How can a binder grip a largely helical surface where greasy leucine, valine and methionine side chains lie among charged ones? It must cover the nonpolar atoms without leaving a charge stranded away from water or a partner. That is the problem this site on a bacterial arsenate reductase poses for a nanobody. All structures and binding effects described here are predicted by computer, not measured.

Target sequence: MTITFYCYPKCGTCRKAKNWFDTNGVGFVEHHIVEDTPSKALVKELIERSELDIKKFFNTSGQKYRELNLKDKLNDMTFDEKLDVLTSDGMLMKRPLTFDENHVTVGFKEAQFEQTWK

Starting nanobody: QVQLVETGGGLVQPGGSLRLSCTASGFTVNDYTMNWVRQAPGKGLEWLSLILPRVDITSYADSVKGRFTISRDNAKNTLYLQMNSLQPDDTAVYFCARSKGNKLEGSLRLLDHWGQGTQVTVSS

This is the structural model for those sequences.
Amino acid sequence: MTITFYCYPKCGTCRKAKNWFDTNGVGFVEHHIVEDTPSKALVKELIERSELDIKKFFNTSGQKYRELNLKDKLNDMTFDEKLDVLTSDGMLMKRPLTFDENHVTVGFKEAQFEQTWK
Amino acid sequence: QVQLVETGGGLVQPGGSLRLSCTASGFTVNDYTMNWVRQAPGKGLEWLSLILPRVDITSYADSVKGRFTISRDNAKNTLYLQMNSLQPDDTAVYFCARSKGNKLEGSLRLLDHWGQGTQVTVSS
């Protein structure tokens, strides 16, 4: 059961998640969320598996999100349209994005990581 | 057969405006990322703008941001570039082009089908 971890190296939240993995002896495979952005098909599967609303996968506090005025535009889009926008630029994706064959987490909360990845 | 045909080029005075059109056949413009690119005399290709499929999310090169606007009319299967505040250094052949992917960052490398171009000349 290999844990896959998409992150942005300069992201403080991603560093916290990596420190948690290291401290708890949990292995993972790392990908750069911008240079190696997960595909539309993969992200669709992760959203469905998570049962979270797709908006939870957007980096809503990010500069790219604000520059595109997505706060005012997303509610008018279909799921597929939101998915296209989400996967068009990895800077739009909330990180870290962490998954294995059964589970998905978005962002880092220690309690959630303890329940999910330990 | 995929075709892109640009129209609307011409001679315009500095400070003027011009709207370019790009009519597509063999595919639906709304299903692809569409781009505008230009080539000034004696210069290389310069990517200008793109619009994502099905949504009005756009991106612009810094050189044209605020002056140029990309849009599309799905009923006419046509892409537009509205160009305002034109200056002599905007003189170029303007191309529309289709992307292979849905990336928001413009890249000439991703462009798989091009029109023949239309000349825009900004001169007194």
């Amino acid at each position: 059961m290999t844990i896959t971890f998409y992150c942005y190296p300069k992201c403080g939240t991603c560093r916290k998640a990596k420190n948690w993995f290291d401290t708890n002896g949990v292995g993972f495979v790392e990908h750069h969320i911008v240079e190696d952005t997960p595909s539309k098909a993969l992200v669709k599967e992760l959203i469905e598996r998570s049962e979270l609303d797709i908006k939870k996968f957007f980096n809503t506090s990010g500069q790219k999100y604000r520059e595109l005025n997505l706060k005012d535009k997303l509610n008018d889009m279909t799921f597929d349209e939101k998915l296209d926008v989400l996967t068009s630029d990895g800077m739009l994706m909330k990180r870290p994005l962490t998954f294995d064959e059964n589970h998905v987490t978005v962002g880092f909360k220690e309690a959630q990581f303890e329940q999910t990845w330990k | 057969q995929v075709q892109l045909v640009e129209t609307g080029g011409g001679l315009v005075q500095p400070g003027g405006s011009l709207r370019l059109s790009c009519t597509a056949s063999g595919f639906t413009v709304n299903d692809y990322t569409m781009n505008w690119v230009r080539q000034a005399p004696g210069k290389g290709l310069e990517w200008l703008s793109l619009i994502l499929p099905r949504v009005d999310i756009t991106s612009y090169a810094d050189s044209v941001k605020g002056r140029f606007t990309i849009s599309r009319d799905n009923a006419k299967n046509t892409l537009y570039l509205q160009m305002n505040s034109l200056q002599p250094d905007d003189t170029a052949v303007y191309f529309c082009a289709r992307s292979k992917g849905n990336k928001l960052e413009g890249s000439l490398r991703l462009l798989d089908h091009w029109g023949q171009g239309t000349q825009v000349t900004v001169s007194s």

Numbering is sequential along each chain, with no antibody scheme, and every mutation is in the binder.

## Step 1: Positions 52 and 58

What does p.Leu52Gly/p.Thr58Val, in CDR2, do to the starting design?

It ranks far worse. Leu52 originally grazes target Val85 and Ser88, and Thr58 grazes target Leu68; the variant has no reliable placement. Glycine may loosen the loop, but its effect cannot be separated from that of valine.

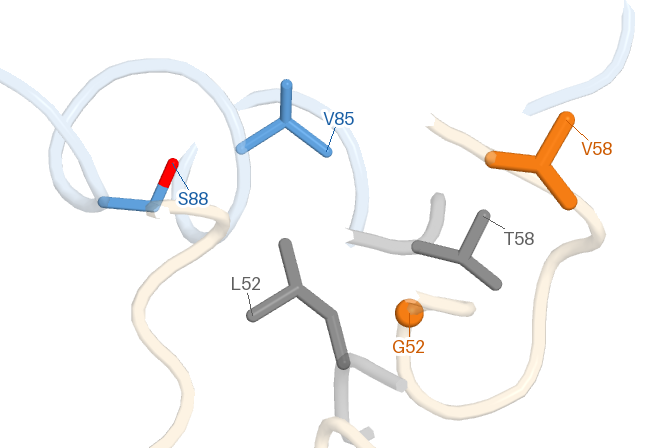
The p.Leu52Gly/p.Thr58Val mutations near target Val85 and Ser88, with old side chains gray, new ones orange and target residues blue. Dashes in these pictures mark polar contacts in a single prediction; the description keeps to bonds found in a majority of the models.

## Step 2: Positions 57 and 104

How does p.Ile57Leu/p.Leu104Thr, spanning CDR2 and CDR3, fare?

The pair is predicted to be very damaging. In the starting design, Ile57 rests against target Leu68 and Met77, while Leu104 meets target Leu68, Ser88 and Asp89 and shares a backbone hydrogen bond with Ser88. No convincing complex emerges afterward, perhaps because one nonpolar contact changes shape while the other becomes smaller and more polar.

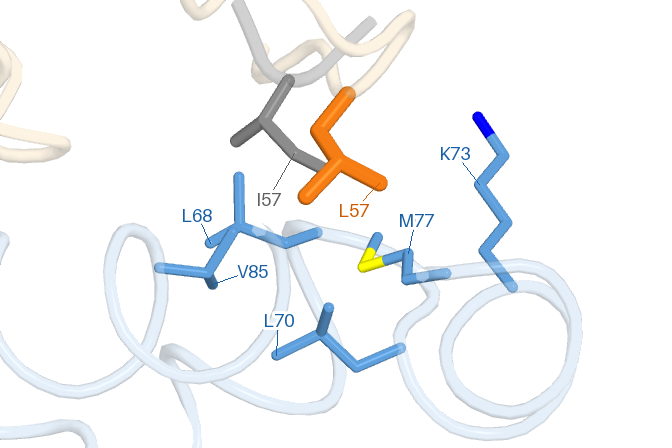
The p.Ile57Leu mutation among target Leu68, Leu70, Lys73, Met77 and Val85.

## Step 3: Position 110

What follows from adding a charge to CDR3 with p.Leu110Arg?

The variant ranks better and becomes the best design so far. Neither side chain keeps contact with the target. Elsewhere, binder Asn102 trades its hydrogen bond to target Asp84 for bonds to that residue's backbone and to target Thr87. The benefit may be indirect, through the loop's conformation.

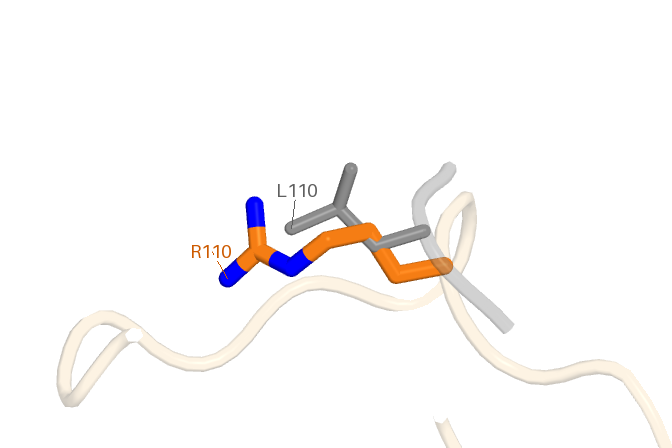
The p.Leu110Arg mutation, with no target residue near enough to draw.

## Step 4: Position 57

Can methionine stand in for isoleucine, as p.Ile57Met?

No: it ranks far worse. Ile57 nestles against target Leu68, Leu70 and Met77, whereas the methionine variant cannot be placed with confidence. Both residues are hydrophobic, so this patch probably prefers isoleucine's compact, branched shape to a longer, flexible chain.

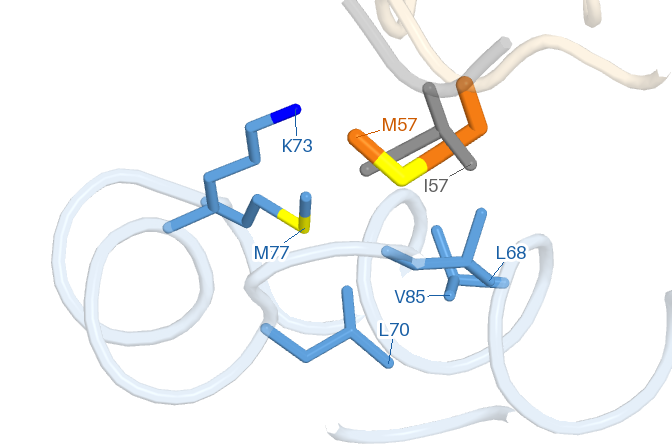
The p.Ile57Met mutation beside target Leu68, Leu70 and Met77.

## Step 5: Position 103

What happens when p.Lys103Ser shortens a CDR3 side chain?

The mutation is predicted to be strongly damaging. Lys103 lies against target Ser88 and hydrogen-bonds to the backbone of target Thr87; serine only brushes Ser88. Binder Asn102 also loses its bond to Thr87 and regains one to target Asp84. Serine apparently lacks the reach this position needs.

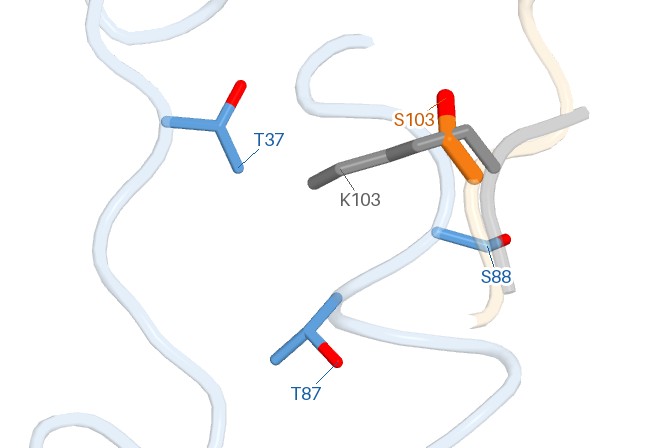
The p.Lys103Ser mutation with target Thr37, Thr87 and Ser88.

## Step 6: Position 104

Does swapping isomers with p.Leu104Ile matter?

Yes, the design ranks worse. Isoleucine keeps the backbone hydrogen bond to target Ser88 and the packing against Ser88 and Asp89, and binder Arg54 even gains a salt bridge to target Asp80. The contacts do not explain the decline, though branching nearer the backbone may suit the loop less well.

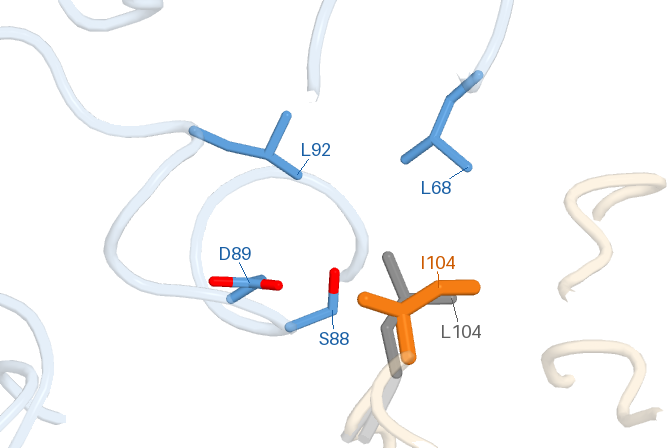
The p.Leu104Ile mutation with target Leu68, Ser88, Asp89 and Leu92.

## Step 7: A ring at 104

How does the aromatic substitution p.Leu104Phe compare?

It ranks far worse than the best design so far. Leucine's fit against target Ser88 and Asp89 gives way to an uncertain binding arrangement. A broad, rigid ring may be too bulky here.

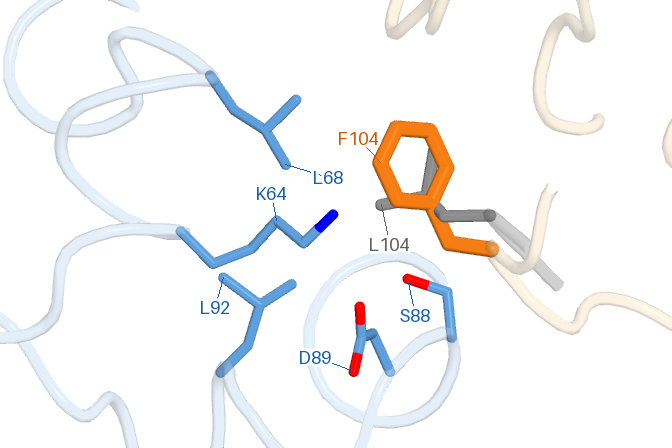
The p.Leu104Phe mutation near target Lys64, Leu68, Ser88 and Asp89.

## Step 8: Positions 102 and 104

What is the effect of p.Asn102Asp/p.Leu104Tyr?

It is predicted to be severely damaging, and no dependable complex is modelled. Asn102 hydrogen-bonds to target Thr87 and the Asp84 backbone, but aspartate's side chain cannot donate such bonds and brings negative charge toward Asp84. Tyrosine puts another ring where leucine meets target Ser88 and Asp89. Either could be responsible.

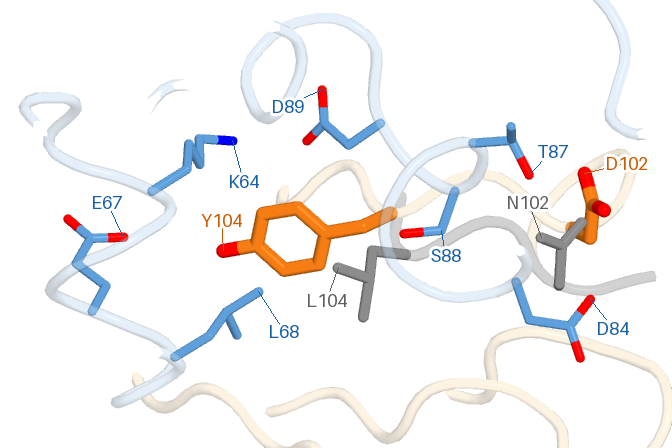
The p.Asn102Asp/p.Leu104Tyr mutations near target Asp84, Thr87, Ser88 and Asp89.

## Step 9: Positions 53 and 109

What comes of changing charges in both loops with p.Pro53Lys/p.Arg109Glu?

The pair is predicted to be advantageous and is carried forward. Pro53 has no lasting target contact, whereas Lys53 forms a salt bridge with target Asp84, despite the like charge of target Lys40 nearby. Position 109 stays off the interface. Binder Leu104 picks up target Leu68, and Asn102 loses its bond to target Thr87. The salt bridge is a plausible cause, although neither mutation is tested alone.

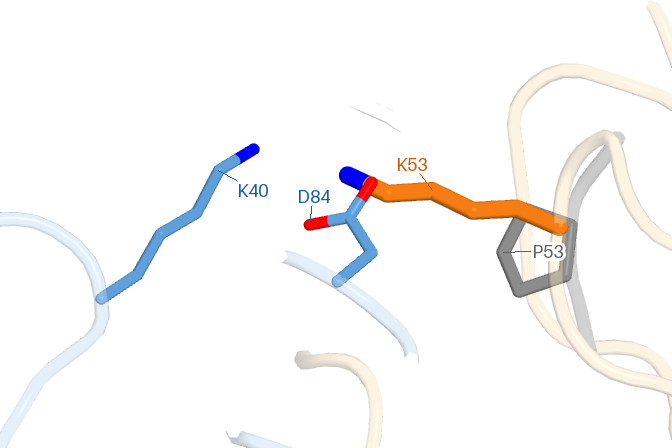
The p.Pro53Lys mutation with target Lys40 and Asp84.

## Step 10: Positions 101 and 102

How does a more acidic CDR3, p.Gly101Asp/p.Asn102Glu, perform?

It ranks better, and both mutations are kept. Position 101 makes no stable target contact before or after, and glutamate at 102 only skims target Asp84 and Ser88, as asparagine does by now. Binder Leu52 gains packing against target Val85, while Leu104 leaves target Leu68. The binder may settle differently, but the mutated residues' contacts offer no explanation.

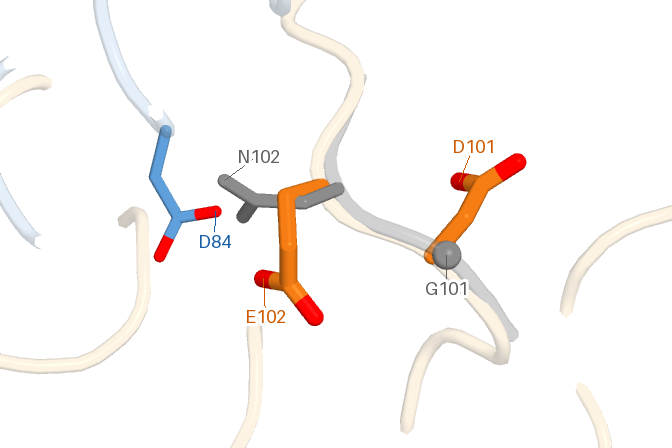
The p.Gly101Asp/p.Asn102Glu mutations near target Asp84.

## Step 11: Revisiting 57 and 104

In this new background, what does p.Ile57Met/p.Leu104Tyr do?

It ranks far worse, with no trustworthy placement. Ile57 now touches target Leu68, Leu70, Lys73 and Met77, and Leu104 still holds target Ser88 and Asp89. Methionine at 57 and a ring at 104 each fare badly alone, so both replacements may fit poorly.

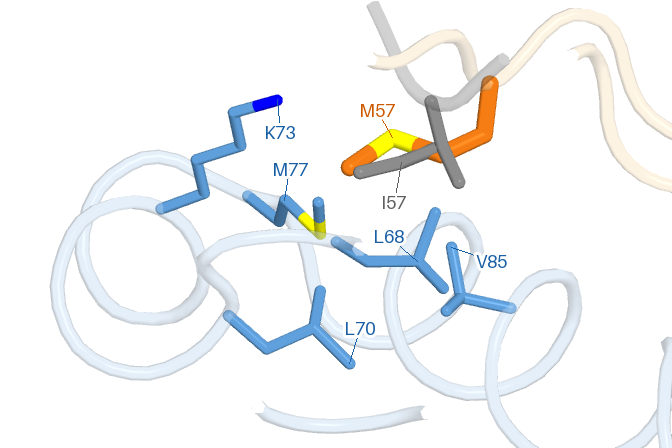
The p.Ile57Met mutation among target Leu68, Leu70, Lys73 and Met77.

## Step 12: Position 56

What if p.Asp56Gly removes a CDR2 side chain?

This is predicted to be damaging. The backbone of Asp56 hydrogen-bonds to target Lys73; with glycine that bond disappears, as does binder Leu52's packing against target Val85. Glycine could make the same backbone bond, so added flexibility is a likely explanation.

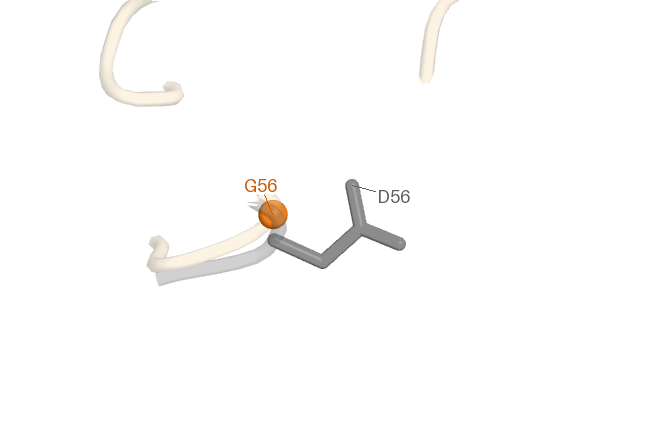
The p.Asp56Gly mutation, with no target residue within drawing range.

## Step 13: Positions 54 and 57

Where does p.Arg54Tyr/p.Ile57Asn leave the design?

It ranks far worse, and its position on the target becomes uncertain. Beforehand, Arg54 leans on target Glu81 and Ile57 covers the hydrophobic patch. Polar asparagine probably suits that patch poorly, though tyrosine may share the blame.

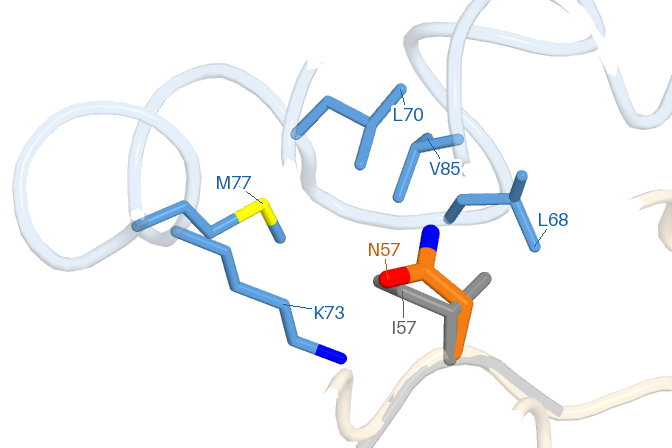
The p.Ile57Asn mutation, overlaid on the earlier design's pose, near target Leu68, Leu70 and Met77.

## Step 14: Positions 53 and 57

What results from the smaller residues of p.Lys53Gly/p.Ile57Val?

The design ranks worse. Glycine gives up the salt bridge to target Asp84, and valine retains only target Leu68 from isoleucine's patch. Binder Leu52 gains contact with target Ser88, and Arg54 pairs with target Asp80 while approaching the positive target Lys40. These adjustments apparently fail to repay the combined losses.

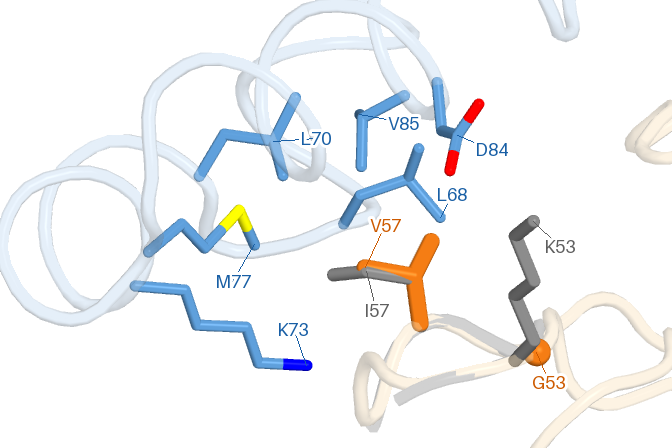
The p.Lys53Gly/p.Ile57Val mutations with target Leu68, Leu70, Met77 and Asp84.

## Step 15: Positions 55 and 58

How does CDR2 respond to p.Val55Pro/p.Thr58Ile?

The pair is predicted to be highly damaging. Val55 sits against target Met77 and Glu81, contacts that proline loses, while position 58 still just grazes target Leu68. Binder Leu52 and Ile57 also lose their packing against target Val85 and Lys73, respectively. Proline's constrained backbone may distort the loop, although its effect is not isolated.

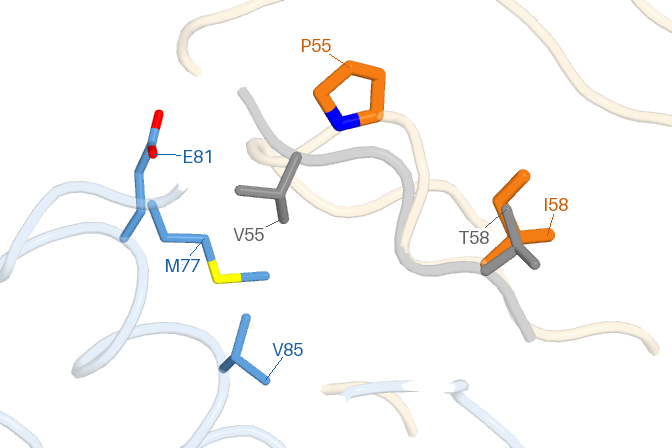
The p.Val55Pro/p.Thr58Ile mutations near target Met77, Glu81 and Val85.

## Step 16: Positions 52 and 104

What does p.Leu52Lys/p.Leu104Ile bring?

It ranks far worse and yields no credible complex. Leu52 normally contacts target Val85, and Leu104 contacts target Ser88 and Asp89. Ile104 alone causes a smaller decline in an earlier background, suggesting that a charge beside nonpolar Val85 adds to the cost.

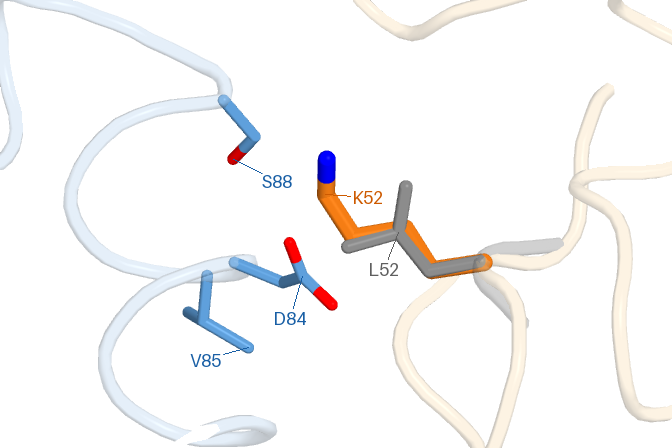
The p.Leu52Lys mutation, overlaid on the earlier design's pose, near target Asp84, Val85 and Ser88.

## What this target favors

The best design overall comes from step 10. It carries p.Pro53Lys/p.Gly101Asp/p.Asn102Glu/p.Arg109Glu/p.Leu110Arg, ranks far better than the start and has a confidently predicted interface.

Final nanobody: QVQLVETGGGLVQPGGSLRLSCTASGFTVNDYTMNWVRQAPGKGLEWLSLILKRVDITSYADSVKGRFTISRDNAKNTLYLQMNSLQPDDTAVYFCARSKDEKLEGSLERLDHWGQGTQVTVSS

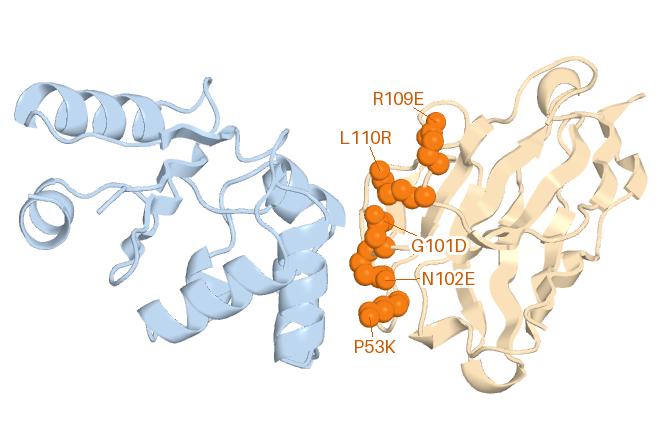
The final complex, with the target pale blue, the binder pale orange and side chains that differ from the start as orange spheres.

The predictions favor a CDR2 built around branched hydrophobic residues: Ile57 against target Leu68, Leu70, Lys73 and Met77, Val55 against target Met77 and Glu81, and Leu52 against target Val85. Around them, Lys53 pairs with target Asp84, Arg54 rests on target Glu81, and the Asp56 backbone bonds to target Lys73.

In CDR3, they favor a long lysine at 103, reaching target Thr87, and leucine at 104, lying against target Ser88 and Asp89 with a backbone bond to Ser88. They disfavor methionine at 57, serine at 103, isoleucine or rings at 104 and glycine at 56. Paired mutations also caution against proline at 55, glycine or lysine at 52, and other replacements for Ile57. The predicted gains come from positions with little or no prior target contact, while the hydrophobic anchors stay unchanged.